Reading an antibody interface with a DUF427 domain-containing protein

The target, a DUF427 domain-containing protein: MKASWNGVVVAESDDTVLVEGNHYFPESALKREYFTFSNHKTMCPWKGQATYLSLLINGELNADAAWTYVDPKPEAEQIRGRVAFWKGVKVTE

The starting antibody Fv: VH: QVQLVQSGAEVKKPGASVKVSCKAFGYTFTDYDIHWVRQAPGQGLEWVGWIYPGNGDTNYAQKFQGRVTMTRDTSISTAYMELSRLRSDDTAVYYCARTKENFASIAIWGQGTMVTVSS VL: DIQMTQSPSSVSASVGDRVTIACRASESIYNDLNWYQQRPGKAPQLLIYAALLLESGVPSRFSGSGSGTDFTLTINSLQPEDFATYYCQQQDWYTRTFGGGTKLEIK

Co-folded model of the target and the binder:
Amino acid sequence: MKASWNGVVVAESDDTVLVEGNHYFPESALKREYFTFSNHKTMCPWKGQATYLSLLINGELNADAAWTYVDPKPEAEQIRGRVAFWKGVKVTE
Amino acid sequence: QVQLVQSGAEVKKPGASVKVSCKAFGYTFTDYDIHWVRQAPGQGLEWVGWIYPGNGDTNYAQKFQGRVTMTRDTSISTAYMELSRLRSDDTAVYYCARTKENFASIAIWGQGTMVTVSS
Amino acid sequence: DIQMTQSPSSVSASVGDRVTIACRASESIYNDLNWYQQRPGKAPQLLIYAALLLESGVPSRFSGSGSGTDFTLTINSLQPEDFATYYCQQQDWYTRTFGGGTKLEIK
């Protein structure tokens, strides 16, 4: 699987977990130079608290384009520390 | 306008505890992490830890584990940092600071609170 | 913990000079680097975030560069108000670490 934004591959892995239609990439698969930390947080009733990352590529910001559960609830243990994408990030094979 | 206002200067003896307050104005207190950073006289900046007021989660620098406690009271938009078993080398200005909108970068600083530890 | 090393510890320069301040991380921190200015007796102020981005209200004579382990703050055409101490600061998933600081003195 590849995650791309503005024609740039920002994550690539053969080891993604599919949950609720979202591919969760291992943290090691991120091209971390394209990410910056966000202060945004949300709560999912069964997964727990999500924290967010933004994409910053050549000065262009896609705020909160990725999320992760660093300390998930037990039902979501399989996605612990993995990263999923939205906000126009393309996930393809 | 966004502002952080800290409690006044404190003088303590070795072995005592100190609790510094940081009152937030001009934004939704529960939406942003509050960091604590200290600076000993003539020295550099030292990160102490953060609290997320939304749920009370904390993370402390390893050096302060077991001696620092960060809390908040969301009803009065106030964060607290308590440092116990004080030593003379804890003498410093203690700052609270808020993160930048949409980023985790520390951006908005309180005025600082001088804590002096002397016998 | 990640170690942040700033150099030089102090620098003297004249108004109008170009000044560079270096910051090195003990391991790659990608672009997770901030720069702060602190005037004597004042709280620090954010200058640069995400290694490259100017904070609102910061003059365009300030710029950040670098990624990974090596970062630079540049001040073009130094002004008298730039007399201050400058800190780099890394952020990772959990923690923050400041560099030791660089004191900028104007001749």

The site centres on target Phe37, in a strand, and the loop residues Ser38 and Asn39 that follow it. Around them, the target presents Arg32 and Glu33 on a helix, and Lys41, Gln49, Leu56 and Leu61 on strands. Binder residues are marked VH or VL, and numbering runs sequentially along each chain.

All structures and binding effects here are computed, and none has been measured. Each mutant is made from the reference, the best design so far, and compared with it. The starting Fv is the first reference.

Would you expect VL p.Tyr30Trp to loosen the binder's hold on the target?

Prediction: No, the hold is about the same. In CDR-L1, tyrosine rests against target Arg32, and tryptophan does likewise. Either ring offers the flat face that suits arginine. The edit is not kept.

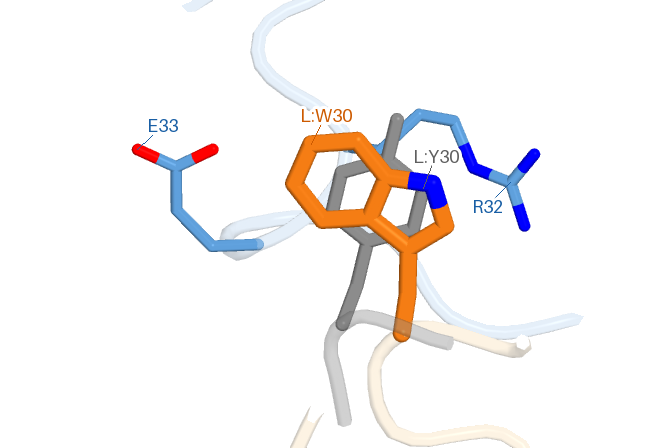
VL p.Tyr30Trp beside target Arg32 and Glu33, with the old side chain gray, the new one orange and target residues blue. Dashes in these pictures mark polar contacts in a single prediction; the discussion ignores those that don't recur across predictions.

Can VL p.Tyr30Thr be regarded as beneficial for engaging the target?

Prediction: No, it is strongly detrimental. The complex can no longer be modelled reliably. A short, branched threonine probably cannot replace the ring lying against target Arg32.

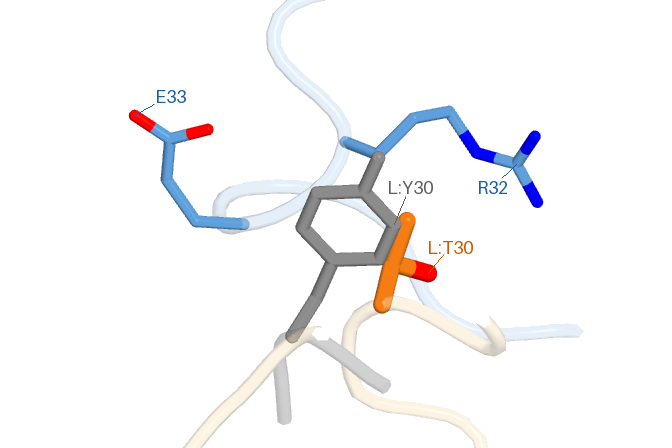
VL p.Tyr30Thr beside target Arg32 and Glu33.

Is VH p.Thr99Gln positive, negative or null for affinity?

Prediction: Negative, most likely. This CDR-H3 threonine hydrogen-bonds to target Asn39, whereas the longer glutamine reaches the backbone of target Ser38. Target Asn39 gains a hydrogen bond from VH Asp33 but loses its contacts with VH Tyr32 and the VH Asn102 backbone, apparently a poor exchange.

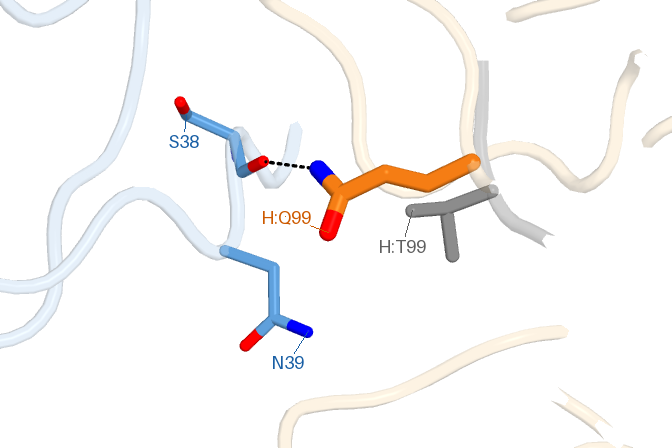
VH p.Thr99Gln with target Ser38 and Asn39.

How does VL p.Tyr30Phe alter the interaction with the target?

Prediction: It leaves the interaction essentially unaltered. Phenylalanine still lies against target Arg32, which suggests that the tyrosine hydroxyl is dispensable. VL Trp93 adds a contact with target Thr51, without evident benefit, and tyrosine stays.

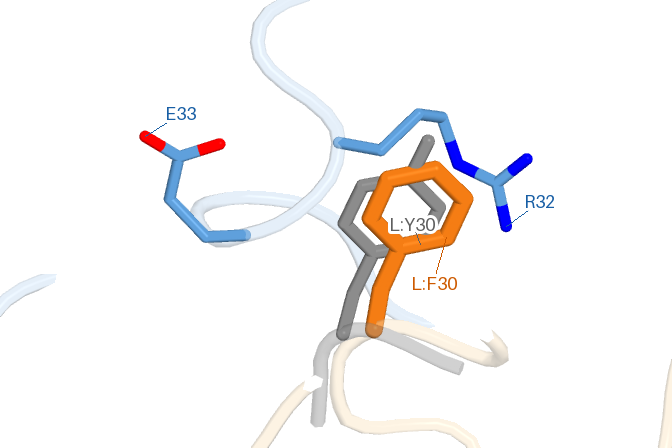
VL p.Tyr30Phe with target Arg32 and Glu33.

Can the VH p.Asp33Pro mutant out-bind the reference?

Prediction: No, it falls far short. The CDR-H1 aspartate forms a salt bridge with target Lys41, and with proline no dependable binding arrangement emerges. Proline both removes the charge and constrains the backbone, so either could be responsible.

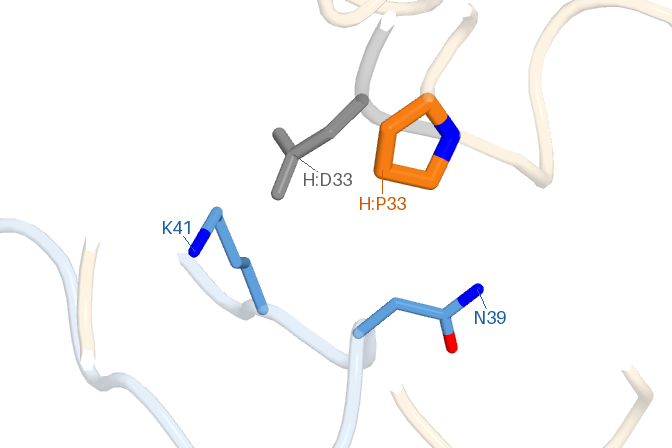
VH p.Asp33Pro near target Asn39 and Lys41.

In the model, does VL p.Tyr30Gln tighten or loosen the complex?

Prediction: It loosens the complex greatly, leaving the binder's placement uncertain. Glutamine has more reach than threonine but also lacks a ring. Together, the substitutions here suggest that target Arg32 needs an aromatic partner.

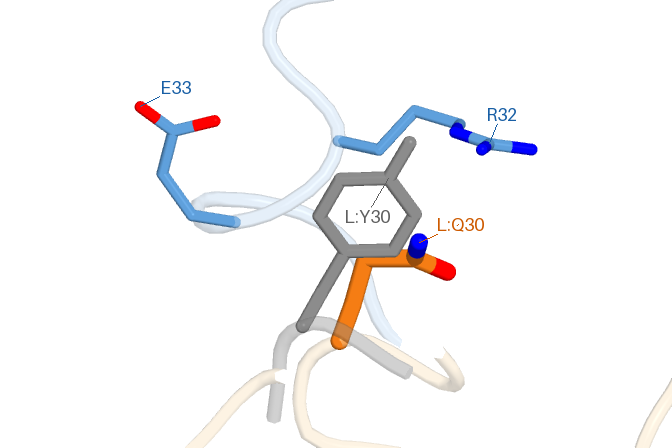
VL p.Tyr30Gln near target Arg32 and Glu33.

Would you expect VL p.Asn31His to loosen the binder's hold?

Prediction: Yes, it loosens. Asparagine in CDR-L1 hydrogen-bonds to the backbone of target Glu33 and Phe35, while histidine only grazes Glu33. Its bulkier ring probably cannot reproduce the amide's geometry. New packing elsewhere, on target Asn39, Thr51 and Ala63, does not compensate.

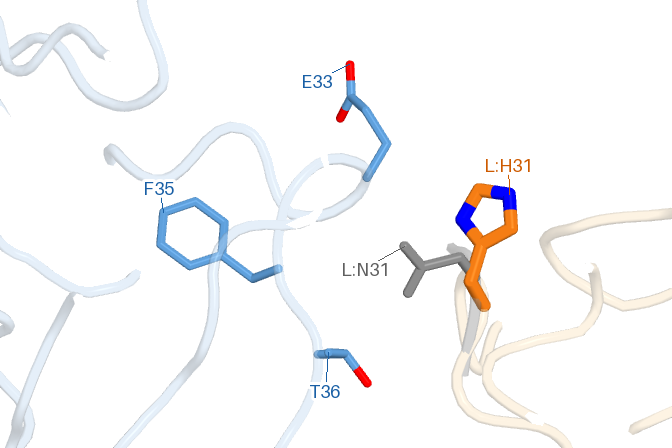
VL p.Asn31His with target Glu33, Phe35 and Thr36.

Can VH p.Phe103Tyr be considered beneficial for binding?

Prediction: No, it is severely detrimental. This CDR-H3 phenylalanine nestles against target Thr36 and Leu61, but the tyrosine mutant yields no trustworthy complex. The added hydroxyl may crowd the spot or be buried without a partner.

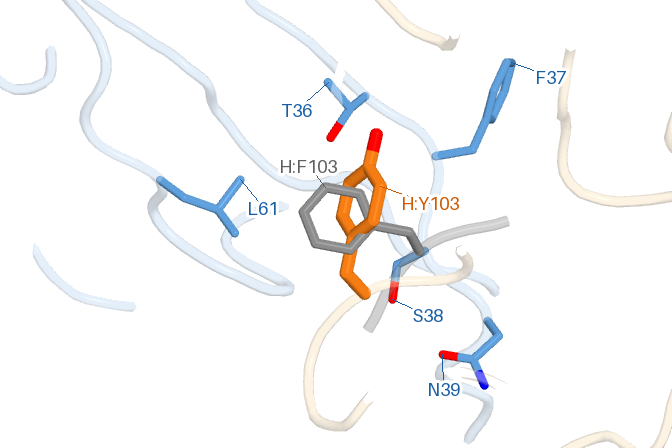
VH p.Phe103Tyr among target residues including Thr36, Phe37 and Leu61.

Does VL p.Glu55Asp rate as positive, negative or null for affinity?

Prediction: Null, most likely. Neither acid at this CDR-L2 position makes lasting contact with the target, and the charge is conserved. Glutamate stays.

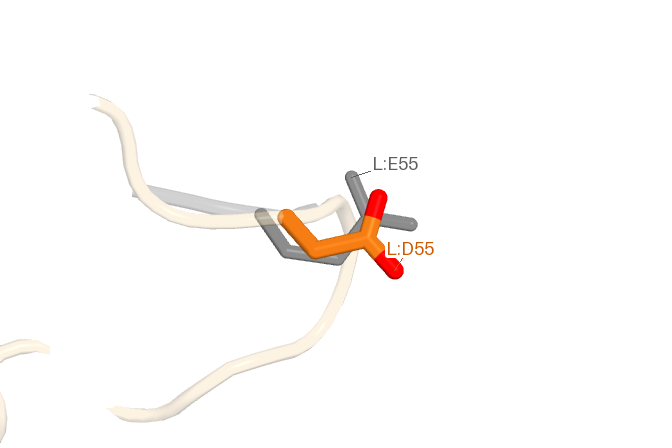
VL p.Glu55Asp, with no target residue close enough to draw.

What does VH p.Ala104Tyr do to the interaction?

Prediction: The interaction is greatly diminished. The CDR-H3 alanine touches target Phe37, and their backbones share a hydrogen bond. With tyrosine the binder cannot be placed confidently, perhaps because so close an approach leaves no room for a large ring.

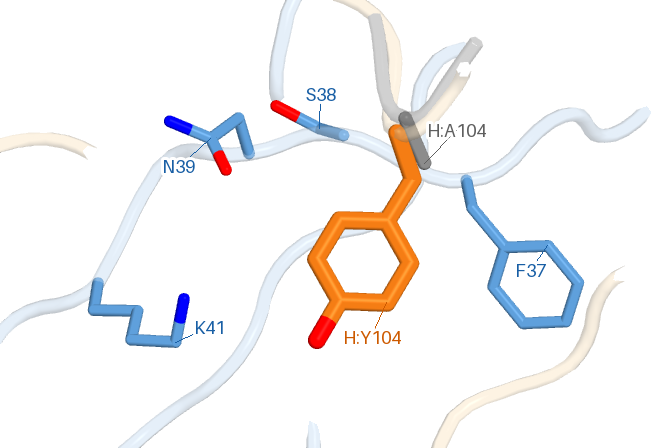
VH p.Ala104Tyr with target Phe37, Ser38, Asn39 and Lys41.

Can the VH p.Ala104Val mutant out-bind the reference?

Prediction: Yes, it can. Valine extends the packing from target Phe37 to Ser38 and Asn39, although the backbone hydrogen bond is absent from this model. VL Asp92 also meets target Phe37, and VL Trp93 meets target Thr51. A modest increase in bulk seems to fill space that tyrosine would overfill. This mutant becomes the reference.

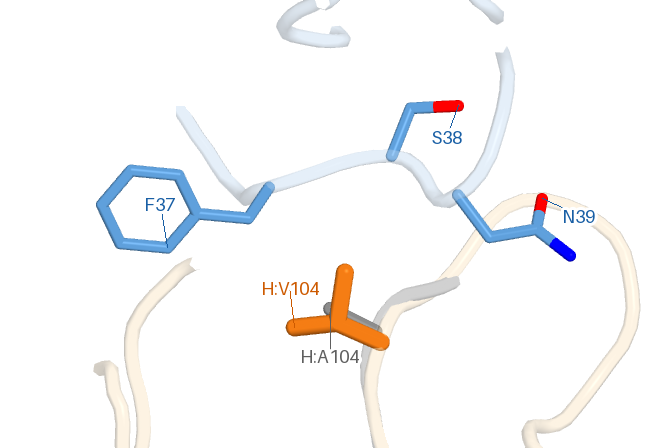
VH p.Ala104Val with target Phe37, Ser38 and Asn39.

Does VL p.Asp32Asn tighten or loosen the modelled complex?

Prediction: Neither; its strength is about unchanged. This CDR-L1 position keeps its packing against target Phe37 but gives up a salt bridge with target Arg32. Contacts of VL Asp92 with target Phe37 and VL Trp93 with target Val70 also lapse. The charge appears dispensable, but the reference retains aspartate.

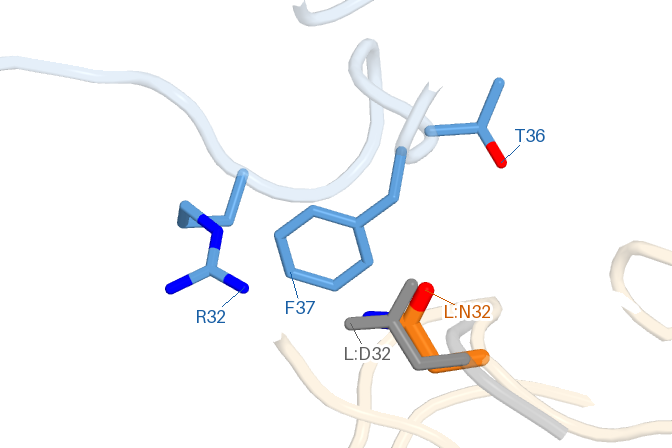
VL p.Asp32Asn beside target Arg32, Thr36 and Phe37.

Would you expect VL p.Arg96Ser to loosen the hold on the target?

Prediction: No, it tightens it. Neither residue at this CDR-L3 position steadily touches the target, so the effect is probably indirect. VH Asn102 gains a backbone hydrogen bond with target Ser38, packing against target Ala63 and a hydrogen bond to target Asp64, while VL Trp93 leaves target Val70. Removing a long, charged side chain may let CDR-H3 settle closer. The edit joins VH Val104 in the reference.

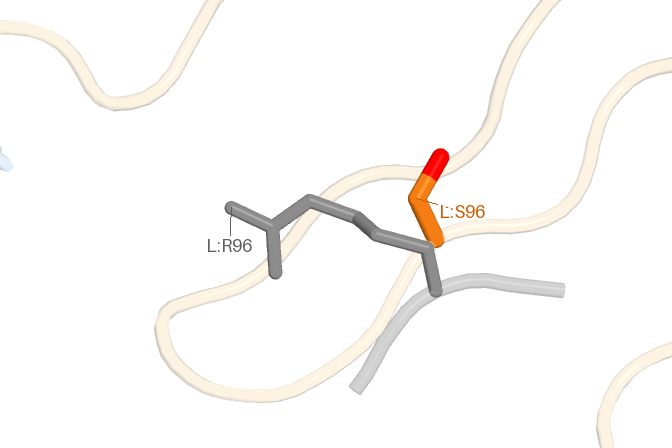
VL p.Arg96Ser, with no target residue near enough to show.

Can VL p.Leu53Met be regarded as beneficial for engagement?

Prediction: No, it is inconsequential. Leucine in CDR-L2 leans on target Leu56. Methionine preserves that hydrophobic contact and also reaches target Gly59, which seems to add little. Leucine stays.

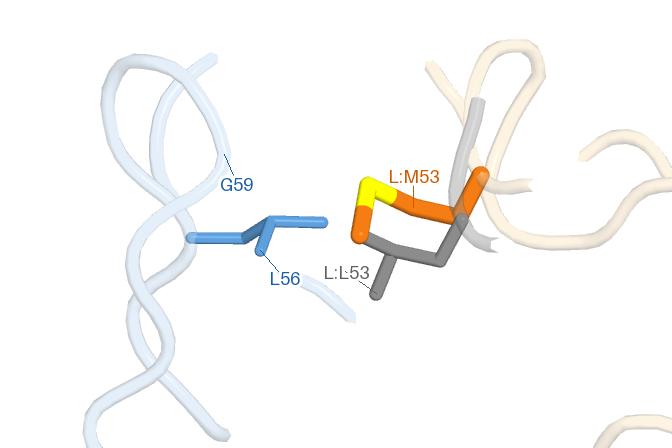
VL p.Leu53Met beside target Leu56 and Gly59.

Is VL p.Trp93Phe positive, negative or null for affinity?

Prediction: Negative, most likely. The CDR-L3 tryptophan spans target Phe37, Thr51, Tyr52, Leu53 and Thr68, and hydrogen-bonds to the backbone of target Ser38 and Tyr52. Phenylalanine touches only target Phe37, Lys41 and Thr51. Meanwhile, VH gains contacts with target Asn39 but loses others with Ser38 and Asp64. The smaller ring and missing indole NH plausibly explain the decline.

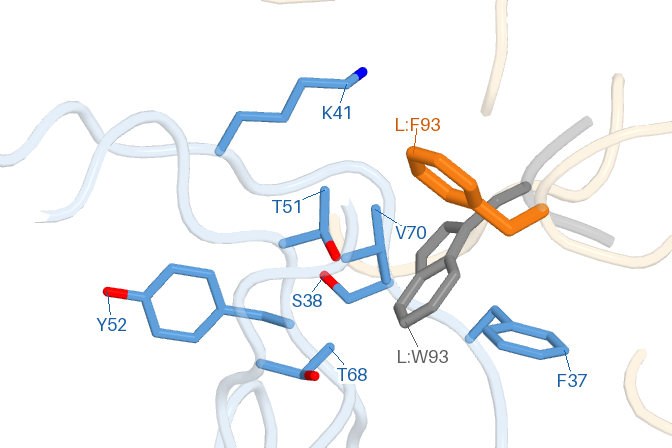
VL p.Trp93Phe among target residues including Phe37, Ser38, Thr51 and Tyr52.

How does VH p.Lys100Trp alter the interaction?

Prediction: The interaction is sharply diminished. The CDR-H3 lysine only brushes target Asn39, and tryptophan finds no stable contact. Elsewhere, VH Phe103, VH Val104 and VL Asp92 lose packing on target Thr36, Ser38 and Phe37, respectively, while CDR-L1 gains contacts with target Thr36 and Leu56. The bulky ring may distort CDR-H3 and shift the interface.

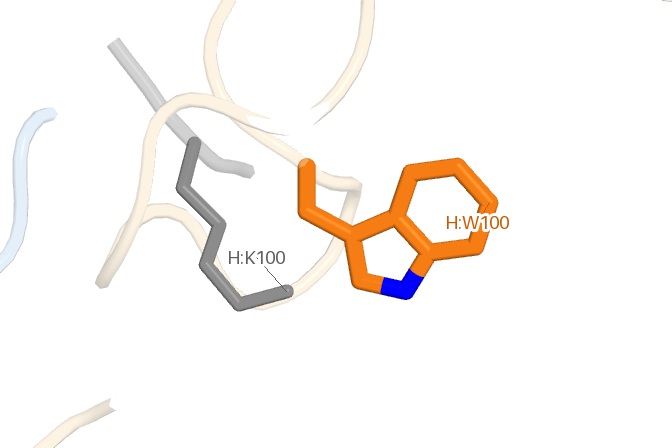
VH p.Lys100Trp, with no target residue within drawing range.

Can the VL p.Gln91Ser mutant out-bind the reference?

Prediction: Yes, it can. Both residues at this CDR-L3 position merely skim target Phe37. VH Tyr32 regains target Asn39 and VL Trp93 regains target Val70, while hydrogen bonds from VH Asn102 to target Ser38 and VL Asn31 to target Phe35 disappear. These mixed changes do not clearly explain the gain. The edit is carried into the reference.

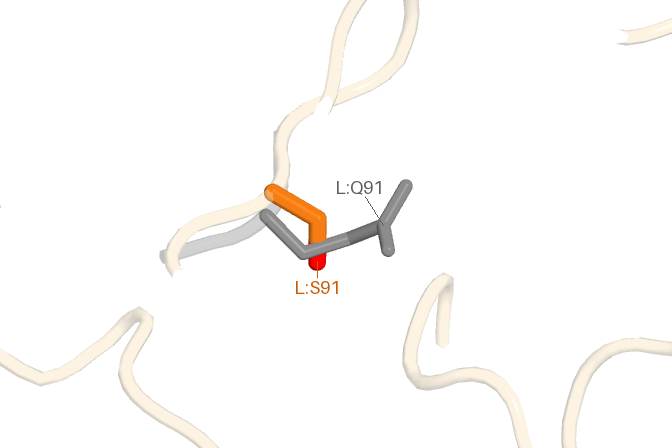
VL p.Gln91Ser, with no target residue close enough to appear.

In the model, does VH p.Tyr52Leu tighten or loosen the complex?

Prediction: It loosens the complex. Like tyrosine, leucine at this CDR-H2 position contacts target Lys41. However, VH Asn55 loses its hydrogen bond to target Gln49, and VH Tyr32 parts from target Asn39. The ring may support lysine better and help position nearby residues, and it is retained.

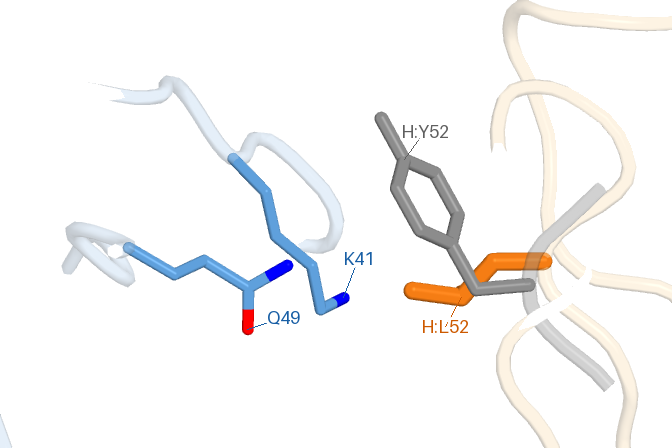
VH p.Tyr52Leu beside target Lys41 and Gln49.

The best design overall combines VH p.Ala104Val, VL p.Arg96Ser and VL p.Gln91Ser, and is predicted to bind far better than the starting Fv. Its interface is modelled with confidence and includes the backbone hydrogen bond between VH Val104 and target Phe37.

Its sequence: VH: QVQLVQSGAEVKKPGASVKVSCKAFGYTFTDYDIHWVRQAPGQGLEWVGWIYPGNGDTNYAQKFQGRVTMTRDTSISTAYMELSRLRSDDTAVYYCARTKENFVSIAIWGQGTMVTVSS VL: DIQMTQSPSSVSASVGDRVTIACRASESIYNDLNWYQQRPGKAPQLLIYAALLLESGVPSRFSGSGSGTDFTLTINSLQPEDFATYYCQQSDWYTSTFGGGTKLEIK

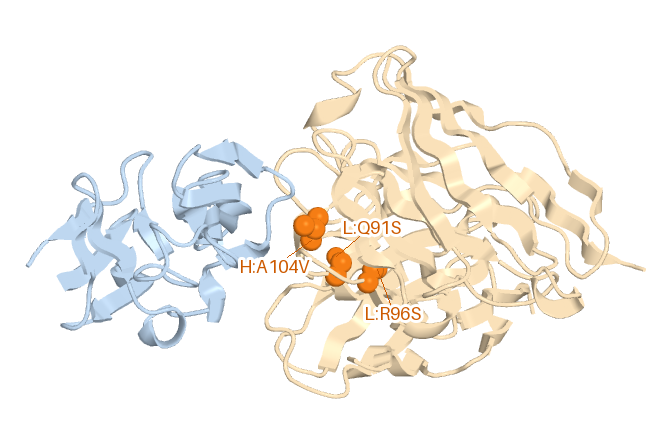
The whole final complex, with the target pale blue, the binder pale orange and side chains that differ from the start as orange spheres.

What, then, does this target want from a binder? The predictions favor close packing around target Phe37, with a compact valine at VH 104 and a broad, hydrogen-bonding tryptophan at VL 93. They favor aromatic rings nearby: tyrosine, phenylalanine or tryptophan at VL 30 for target Arg32, phenylalanine at VH 103 for target Leu61, and tyrosine at VH 52 for target Lys41. Short polar side chains complete the fit, pairing VH Asp33 with target Lys41, VH Thr99 with target Asn39, and VL Asn31 with the target backbone. Serine is preferred at VL 91 and VL 96, despite little direct contact.

The conservative swaps at VL 32, 53 and 55 make little predicted difference. The changes to avoid above all are losing the ring at VL 30, proline at VH 33, tryptophan at VH 100, and tyrosine at VH 103 or VH 104.